# Editing a minibinder against arsenate reductase

The target is an arsenate reductase from Bacteroidota, a member of an enzyme family known for converting arsenate to arsenite.

Target sequence: MTLYGIPNCDTTKKAMDWLKLNKIDFAFHNYKEAGISVQKLNEWCNKAGWEKILNKRSTTWRELPAAKQKAVTDQPSAVQVMQQNNSIIKRPVLEYKEQLLIGFDEKKYAGIFQQ

The binding site is polar and rich in charge. Target loops supply I6, N8, C9, N55, R57, S58 and R91, while helices supply D10, K13, K32, T59, R62, E63 and S87. The binder is a 63-residue miniprotein that meets this surface mainly with its second and third helices.

Starting binder sequence: GNHISPRVRRQMYAILEEYRGQGSEDKLDNVMERFHDLLEEEGVDLPDERLNALMRFARKYRQ

The predicted pose of the binder on its target:
């Protein structure tokens, strides 16, 4: 089980703290520091849709030139811009079995891990 | 609605104060996520131009 994110971001910290408090083991991947592969982004987009993976609320997305924003219209174009600008990838992303959990939602985490 | 009430405005300033002195762009993303959550809770739908203005204001304010 791997948690992906940016450790200085509050939602990534909340997810890590919740997993640790509940004694759930996980590997952490800091994709701002280590990057993330096209293959991994495609896997996420295949499962969830590129619109759910791309974070249009991010400051980096909002500061892209309008032409660059408008060019993102499908999975290949979204994956390219996310690989070039890792801060526009939704965070955190938890890979658990065959599921992706996008963002941190304590009720959703509890529903999966605590019942 | 397209209006930010005085109560919501006060909450936005309270959020900004939590991040004063934390000038990194990762922290600005945290502020903006909280702004989005607050606006969504209050049913306020701001156009992108105004959201970008809030972002620029938040960037300066918390320095």
């Amino acid at each position: 089980m791997t948690l992906y994110g940016i450790p200085n971001c509050d939602t990534t910290k909340k997810a890590m703290d919740w997993l640790k408090l509940n004694k759930i083991d996980f590997a952490f991947h800091n994709y701002k520091e280590a990057g993330i592969s096209v293959q991994k982004l495609n896997e996420w987009c295949n499962k969830a849709g590129w619109e759910k993976i791309l974070n249009k609320r991010s400051t980096t997305w909002r500061e892209l030139p309008a032409a660059k924003q408008k060019a993102v219209t499908d999975q290949p174009s979204a994956v390219q811009v996310m690989q070039q600008n890792n801060s526009i990838i939704k965070r955190p992303v938890l890979e658990y079995k065959e599921q992706l959990l996008i963002g941190f939602d304590e009720k959703k985490y509890a529903g999966i891990f605590q019942q | 609605g397209n209006h930010i009430s005085p109560r919501v405005r006060r909450q936005m300033y309270a959020i900004l104060e939590e991040y004063r002195g934390q000038g990194s762009e990762d922290k600005l993303d945290n502020v903006m996520e909280r702004f989005h959550d607050l606006l969504e809770e209050e049913g306020v739908d701001l156009p992108d131009e105004r959201l970008n203005a809030l972002m620029r204001f938040a960037r300066k304010y918390r320095q």

Every structure and binding effect here comes from computation, not from measurement. A script chooses the edits, and each design is built on and compared with the best so far, called the current lead.

## 1. M55->Y

With M55->Y, the binder's predicted association with the target deteriorates. In helix 3, binder M55 lies against target T59, R62 and E63. The tyrosine version has no reliable placement on the target, perhaps because a rigid ring cannot follow this surface as flexible methionine does. M55 stays.

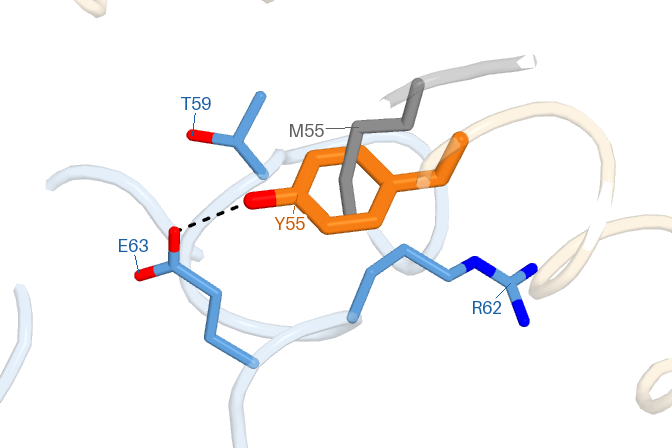
M55->Y beside target T59, R62 and E63, with the old side chain in gray, the new one in orange and target residues in blue. These views use one predicted model apiece and draw its polar contacts as dashes; the text follows the consensus of the predictions, so the two can differ.

## 2. K27->L

If K27->L goes ahead, the current lead is expected to be roughly matched as a binder. Binder K27, in helix 2, forms a salt bridge with target D10 but also sits near the positive target K13. Leucine only grazes target N8. Losing an attraction and a repulsion together may even out, and the edit is not kept.

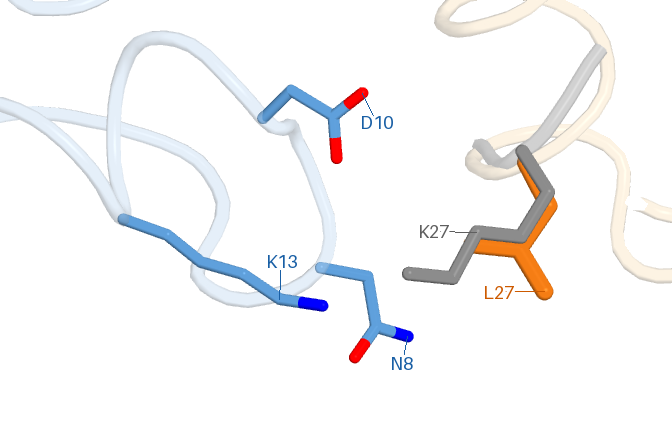
K27->L with target N8, D10 and K13.

## 3. D26->Q

When D26->Q is modeled, the complex is destabilized. Binder D26, early in helix 2, rests against target N8 and pairs its charge with target K32. Glutamine is longer and neutral, so it cannot keep that salt bridge. This is a plausible cause, though the variant's docking is too uncertain to check. D26 stays.

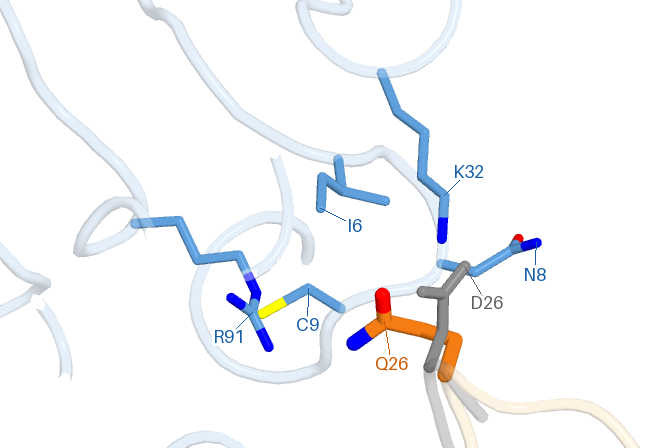
D26->Q with target I6, N8, C9, K32 and R91.

## 4. N30->V

Next comes N30->V, and predicted binding is diminished by it. Binder N30, in helix 2, nestles against target C9 and D10, hydrogen bonding to both the backbone and side chain of D10. Valine's side chain can make neither bond, which may be why no convincing bound arrangement emerges. The edit is dropped.

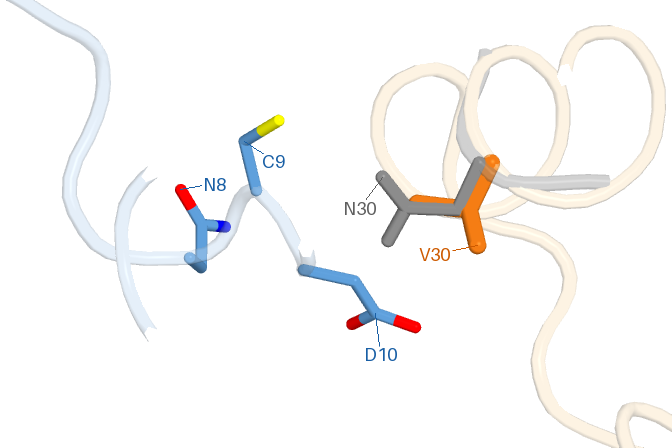
N30->V with target N8, C9 and D10.

## 5. M55->R

The complex bearing M55->R is predicted to be far looser than with the current lead. Arginine might seem a good partner for target E63, but the patch that methionine covers also includes target T59 and the positive R62. The variant finds no dependable fit. Taken with tyrosine, this suggests a spot suited to a flexible, uncharged side chain, and M55 stays.

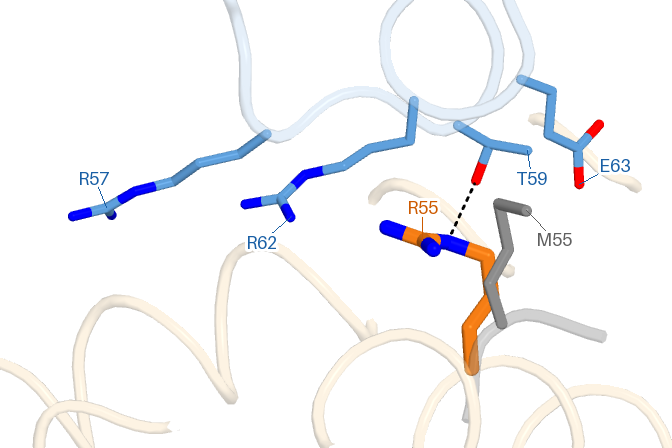
M55->R with target R57, T59, R62 and E63.

## 6. N30->E, E33->A and L51->M

With N30->E, E33->A and L51->M together, the modeled association weakens. In the current lead, binder N30 hydrogen bonds to target D10, binder E33 in helix 2 forms a salt bridge with target R57, and binder L51 in helix 3 touches target R62. Alanine cannot keep that bridge, but the new geometry is uncertain and no single edit can be blamed. All three are dropped.

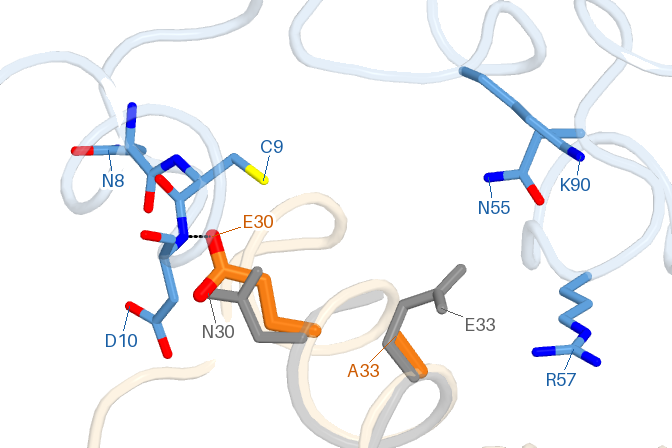
N30->E and E33->A with target residues including C9, D10, N55 and R57.

## 7. K27->T

If K27->T goes ahead, predicted binding stays about level with the current lead. Threonine gives up the salt bridge to target D10, removes the charge near target K13 and makes no lasting contact of its own. As with leucine, the lysine's net contribution looks small. The current lead stands.

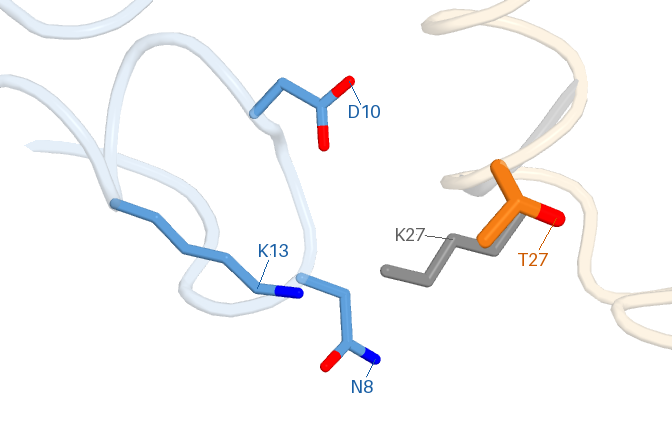
K27->T with target N8, D10 and K13.

## 8. D29->S

Modeling D29->S gives a less stable complex. Binder D29, in helix 2, hydrogen bonds to the backbone and side chain of target T59 and forms a salt bridge with target R91, packing against both. Serine is probably too short for this network and lacks the charge. Its placement is unresolved, and D29 stays.

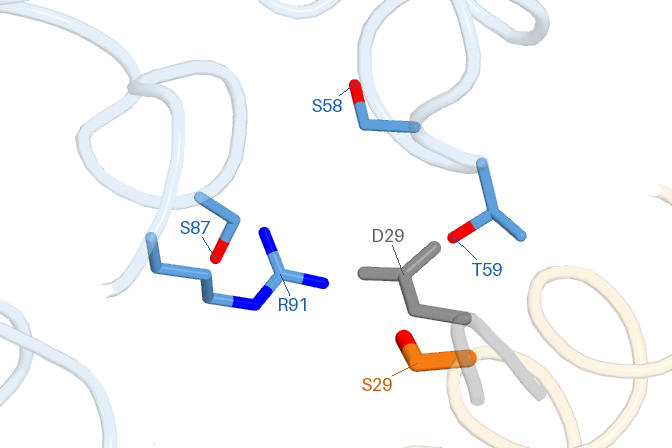
D29->S with target S58, T59, S87 and R91.

## 9. H36->F

Next comes H36->F, and predicted binding is enhanced by it. Binder H36, in helix 2, leans on target R57 alone, whereas phenylalanine reaches both R57 and R62. An aromatic ring can lie along an arginine's hydrocarbon stem or face its positive tip, which may explain the gain. This design becomes the current lead.

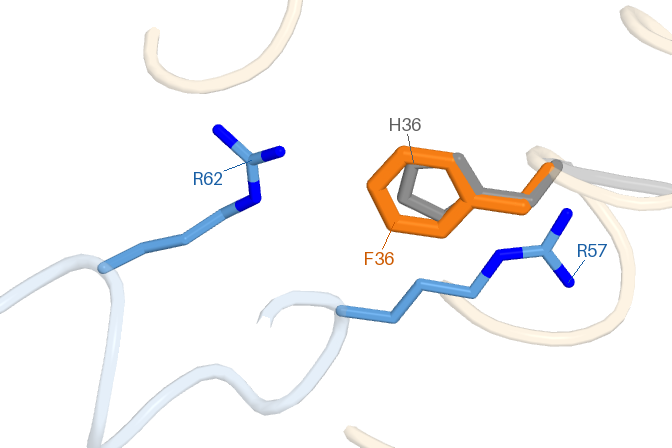
H36->F with target R57 and R62.

## 10. N30->D

The complex bearing N30->D is predicted to be far tighter than with the current lead. Aspartate keeps the packing against target C9 and D10 and the hydrogen bond to the D10 backbone. It loses asparagine's bonds to the N8 backbone and D10 side chain, and puts two negative charges close together.

The neighbors shift too. Binder S24 and K27 gain hydrogen bonds to target N8, binder D26 moves its packing from target N8 to C9, and binder M55 loses touch with target R62. Aspartate may accept the backbone hydrogen bond more strongly and seat this region better, though the contacts do not fully explain so large a gain. D30 is carried forward.

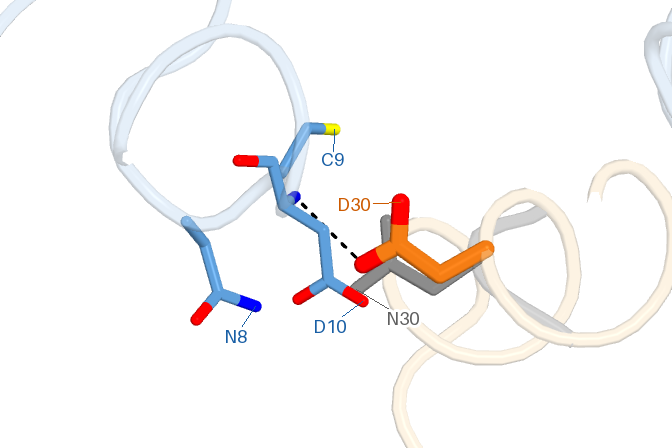
N30->D with target N8, C9 and D10.

## 11. R7->K

With R7->K, the predicted association holds. Binder position 7 lies in helix 1, and neither side chain keeps a contact with the target. The swap also preserves the positive charge, so the interface probably notices little. The edit is not kept.

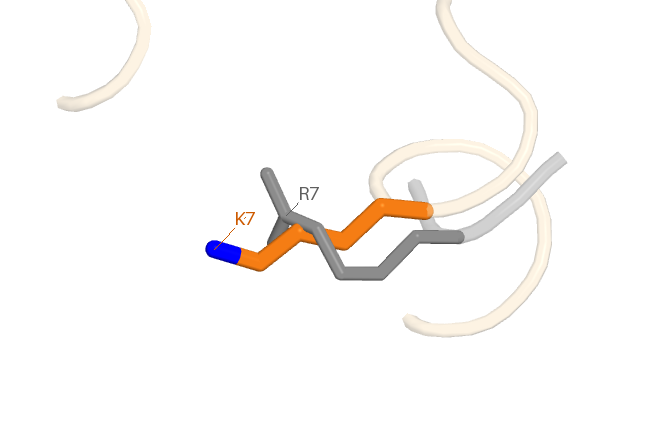
R7->K, with no target residue close enough to be drawn.

## 12. H3->Y

If H3->Y goes ahead, the design is expected to bind about as well as the current lead. Binder position 3 sits in a loop near the start of the chain, where neither histidine nor tyrosine consistently touches the target. H3 stays.

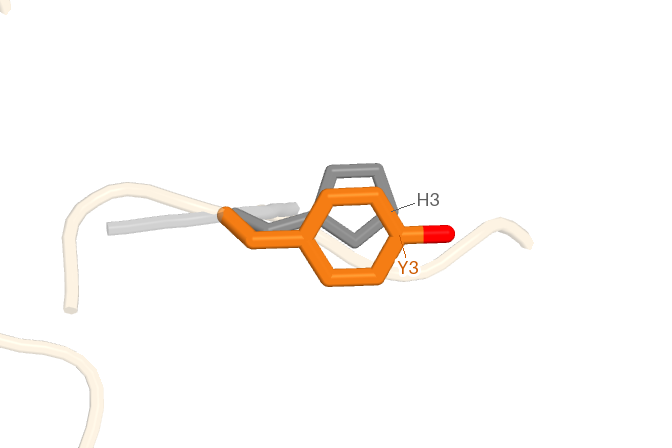
H3->Y, with no target residue near enough to appear.

## 13. L16->A, F36->H and L51->I

When L16->A, F36->H and L51->I are modeled, the complex is essentially unaffected. Binder position 16, in helix 1, has no persistent target contact either way. Histidine at 36 keeps target R57 but lets go of R62, while isoleucine at 51 touches R62 as leucine does. Since phenylalanine beats histidine in design 9, the other edits may compensate, or F36 may matter less alongside D30. The current lead stands.

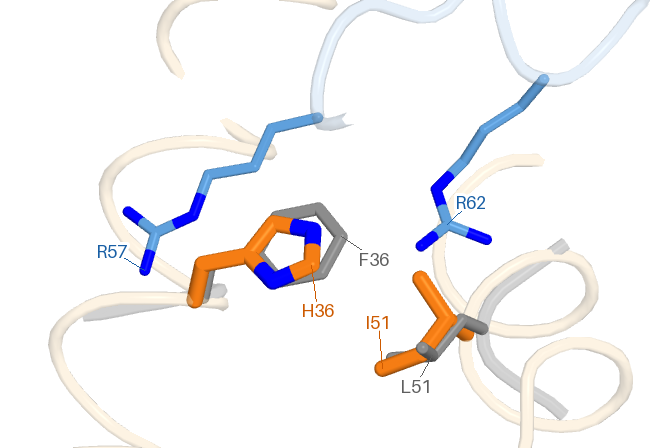
F36->H and L51->I with target R57 and R62.

## 14. R7->K, F35->W and L51->I

Here R7->K, F35->W and L51->I are examined, and computed binding is enhanced. Binder positions 7 and 35, the latter in helix 2, make no sustained target contact before or after. Position 51 still meets target R62, and binder D26 regains its packing against target N8.

The contacts offer little explanation. Tryptophan might adjust the binder's own packing, but it is never tested alone, so the credit belongs to the combination. All three edits enter the current lead.

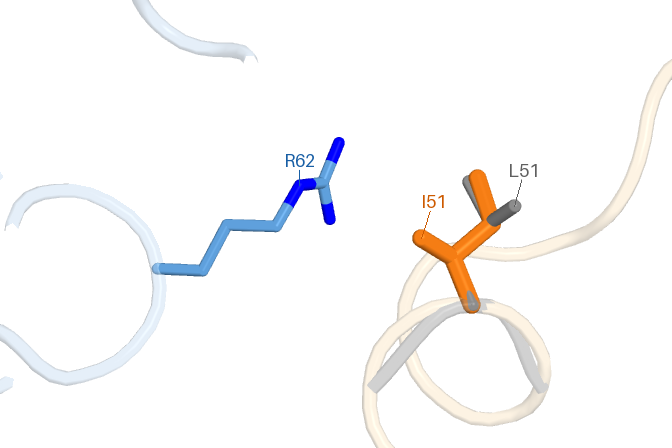
L51->I with target R62.

## 15. Y19->F, D26->E and I51->D

The complex bearing Y19->F, D26->E and I51->D is predicted to be far looser than with the current lead. In helix 1, binder F19 still touches target D10 but lacks tyrosine's hydrogen bond to it. Binder E26 keeps the salt bridge to target K32 and adds packing against I6 and K32. Binder D51 gains a salt bridge to target R62, while binder D48 loses its own.

The new bridge thus only replaces an old one. The missing hydroxyl, the longer acid or a charge in a formerly hydrophobic spot could each be costly. None of the edits is kept.

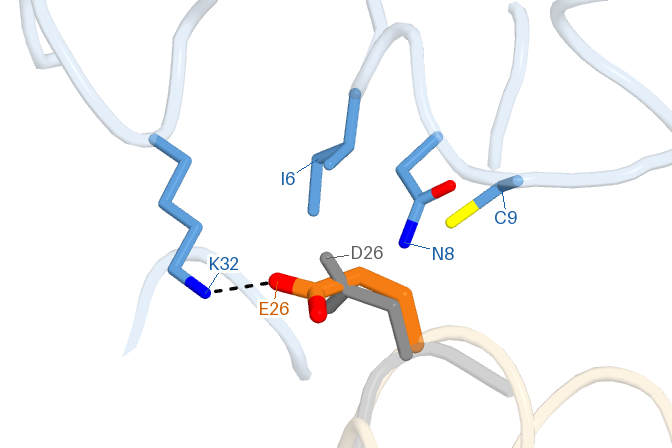
D26->E with target I6, N8, C9 and K32.

## 16. F36->K

With F36->K, the predicted association deteriorates sharply. The binder ring that lies against target R57 and R62 gives way to a positive side chain. Repulsion from those arginines is a likely cause, although there is no trustworthy bound structure to confirm it. F36 stays.

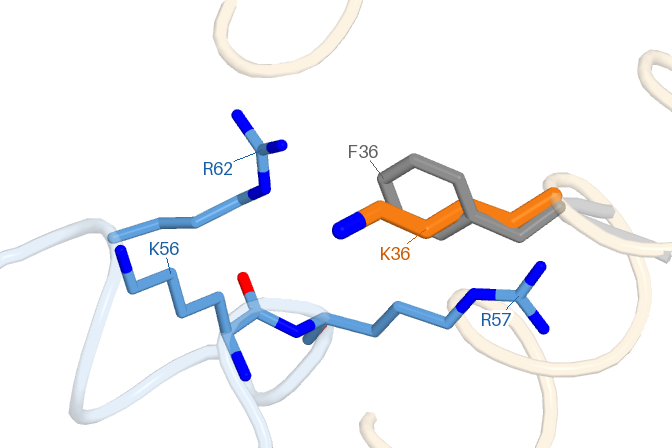
F36->K laid onto the earlier design's pose, with target K56, R57 and R62.

## 17. K27->D, D30->H and E40->Q

If K27->D, D30->H and E40->Q go ahead, the current lead is expected to remain by far the better binder. In helix 2, binder K27 bonds to the backbone of target N8 and pairs with D10, binder D30 fits against target C9 and D10, and binder E40 pairs with target R57.

The edits reverse one charge, add a bulkier ring and neutralize a salt bridge partner. Their effects cannot be separated, and the variant cannot be placed with confidence. All three are dropped.

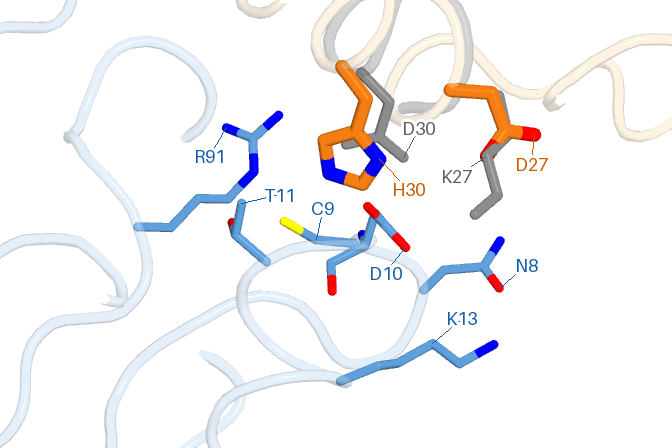
D30->H and K27->D with target residues including N8, C9, D10 and K13.

## The final design and what this target wants

The best overall is design 14, carrying R7->K, N30->D, F35->W, H36->F and L51->I. It is predicted to bind far better than the start, and its interface is modeled with confidence.

Final binder sequence: GNHISPKVRRQMYAILEEYRGQGSEDKLDDVMERWFDLLEEEGVDLPDERINALMRFARKYRQ

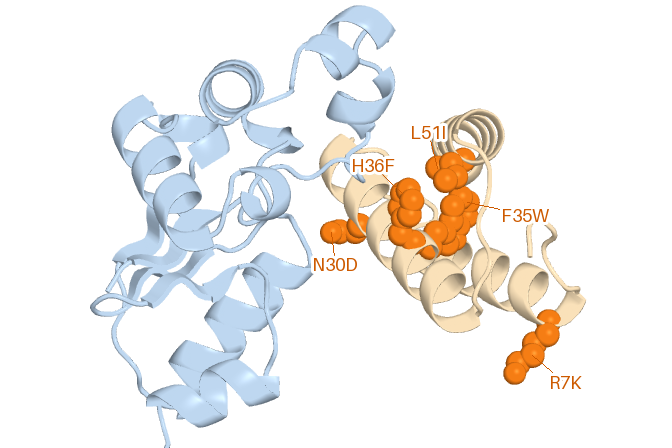
The final complex, with the target in pale blue, the binder in pale orange and side chains that differ from the start as orange spheres.

The predictions favor an acidic face on binder helix 2. Binder D26 pairs with target K32, binder D29 engages target T59 and R91, and binder E33, D37 and E40 gather around target R57, though those three are never tested individually. At binder position 30, aspartate is strongly preferred despite the neighboring target D10, and valine does worse than asparagine.

Around the target's R57 and R62, the predictions also favor uncharged packing: phenylalanine at binder position 36 and isoleucine or leucine at 51, with a flexible methionine at 55 against target T59 and E63. Binder Y19, D48, N52 and R59 add polar contacts around this center. Positions 3, 7 and 27 tolerate the single edits tried, while W35 is supported only as part of a combination.

The models argue against positive charge at binder positions 36 and 55, tyrosine at 55, and neutral replacements for the acids at 26 and 29. They also suggest judging a new salt bridge together with what it displaces, since added contacts do not always mean tighter predicted binding.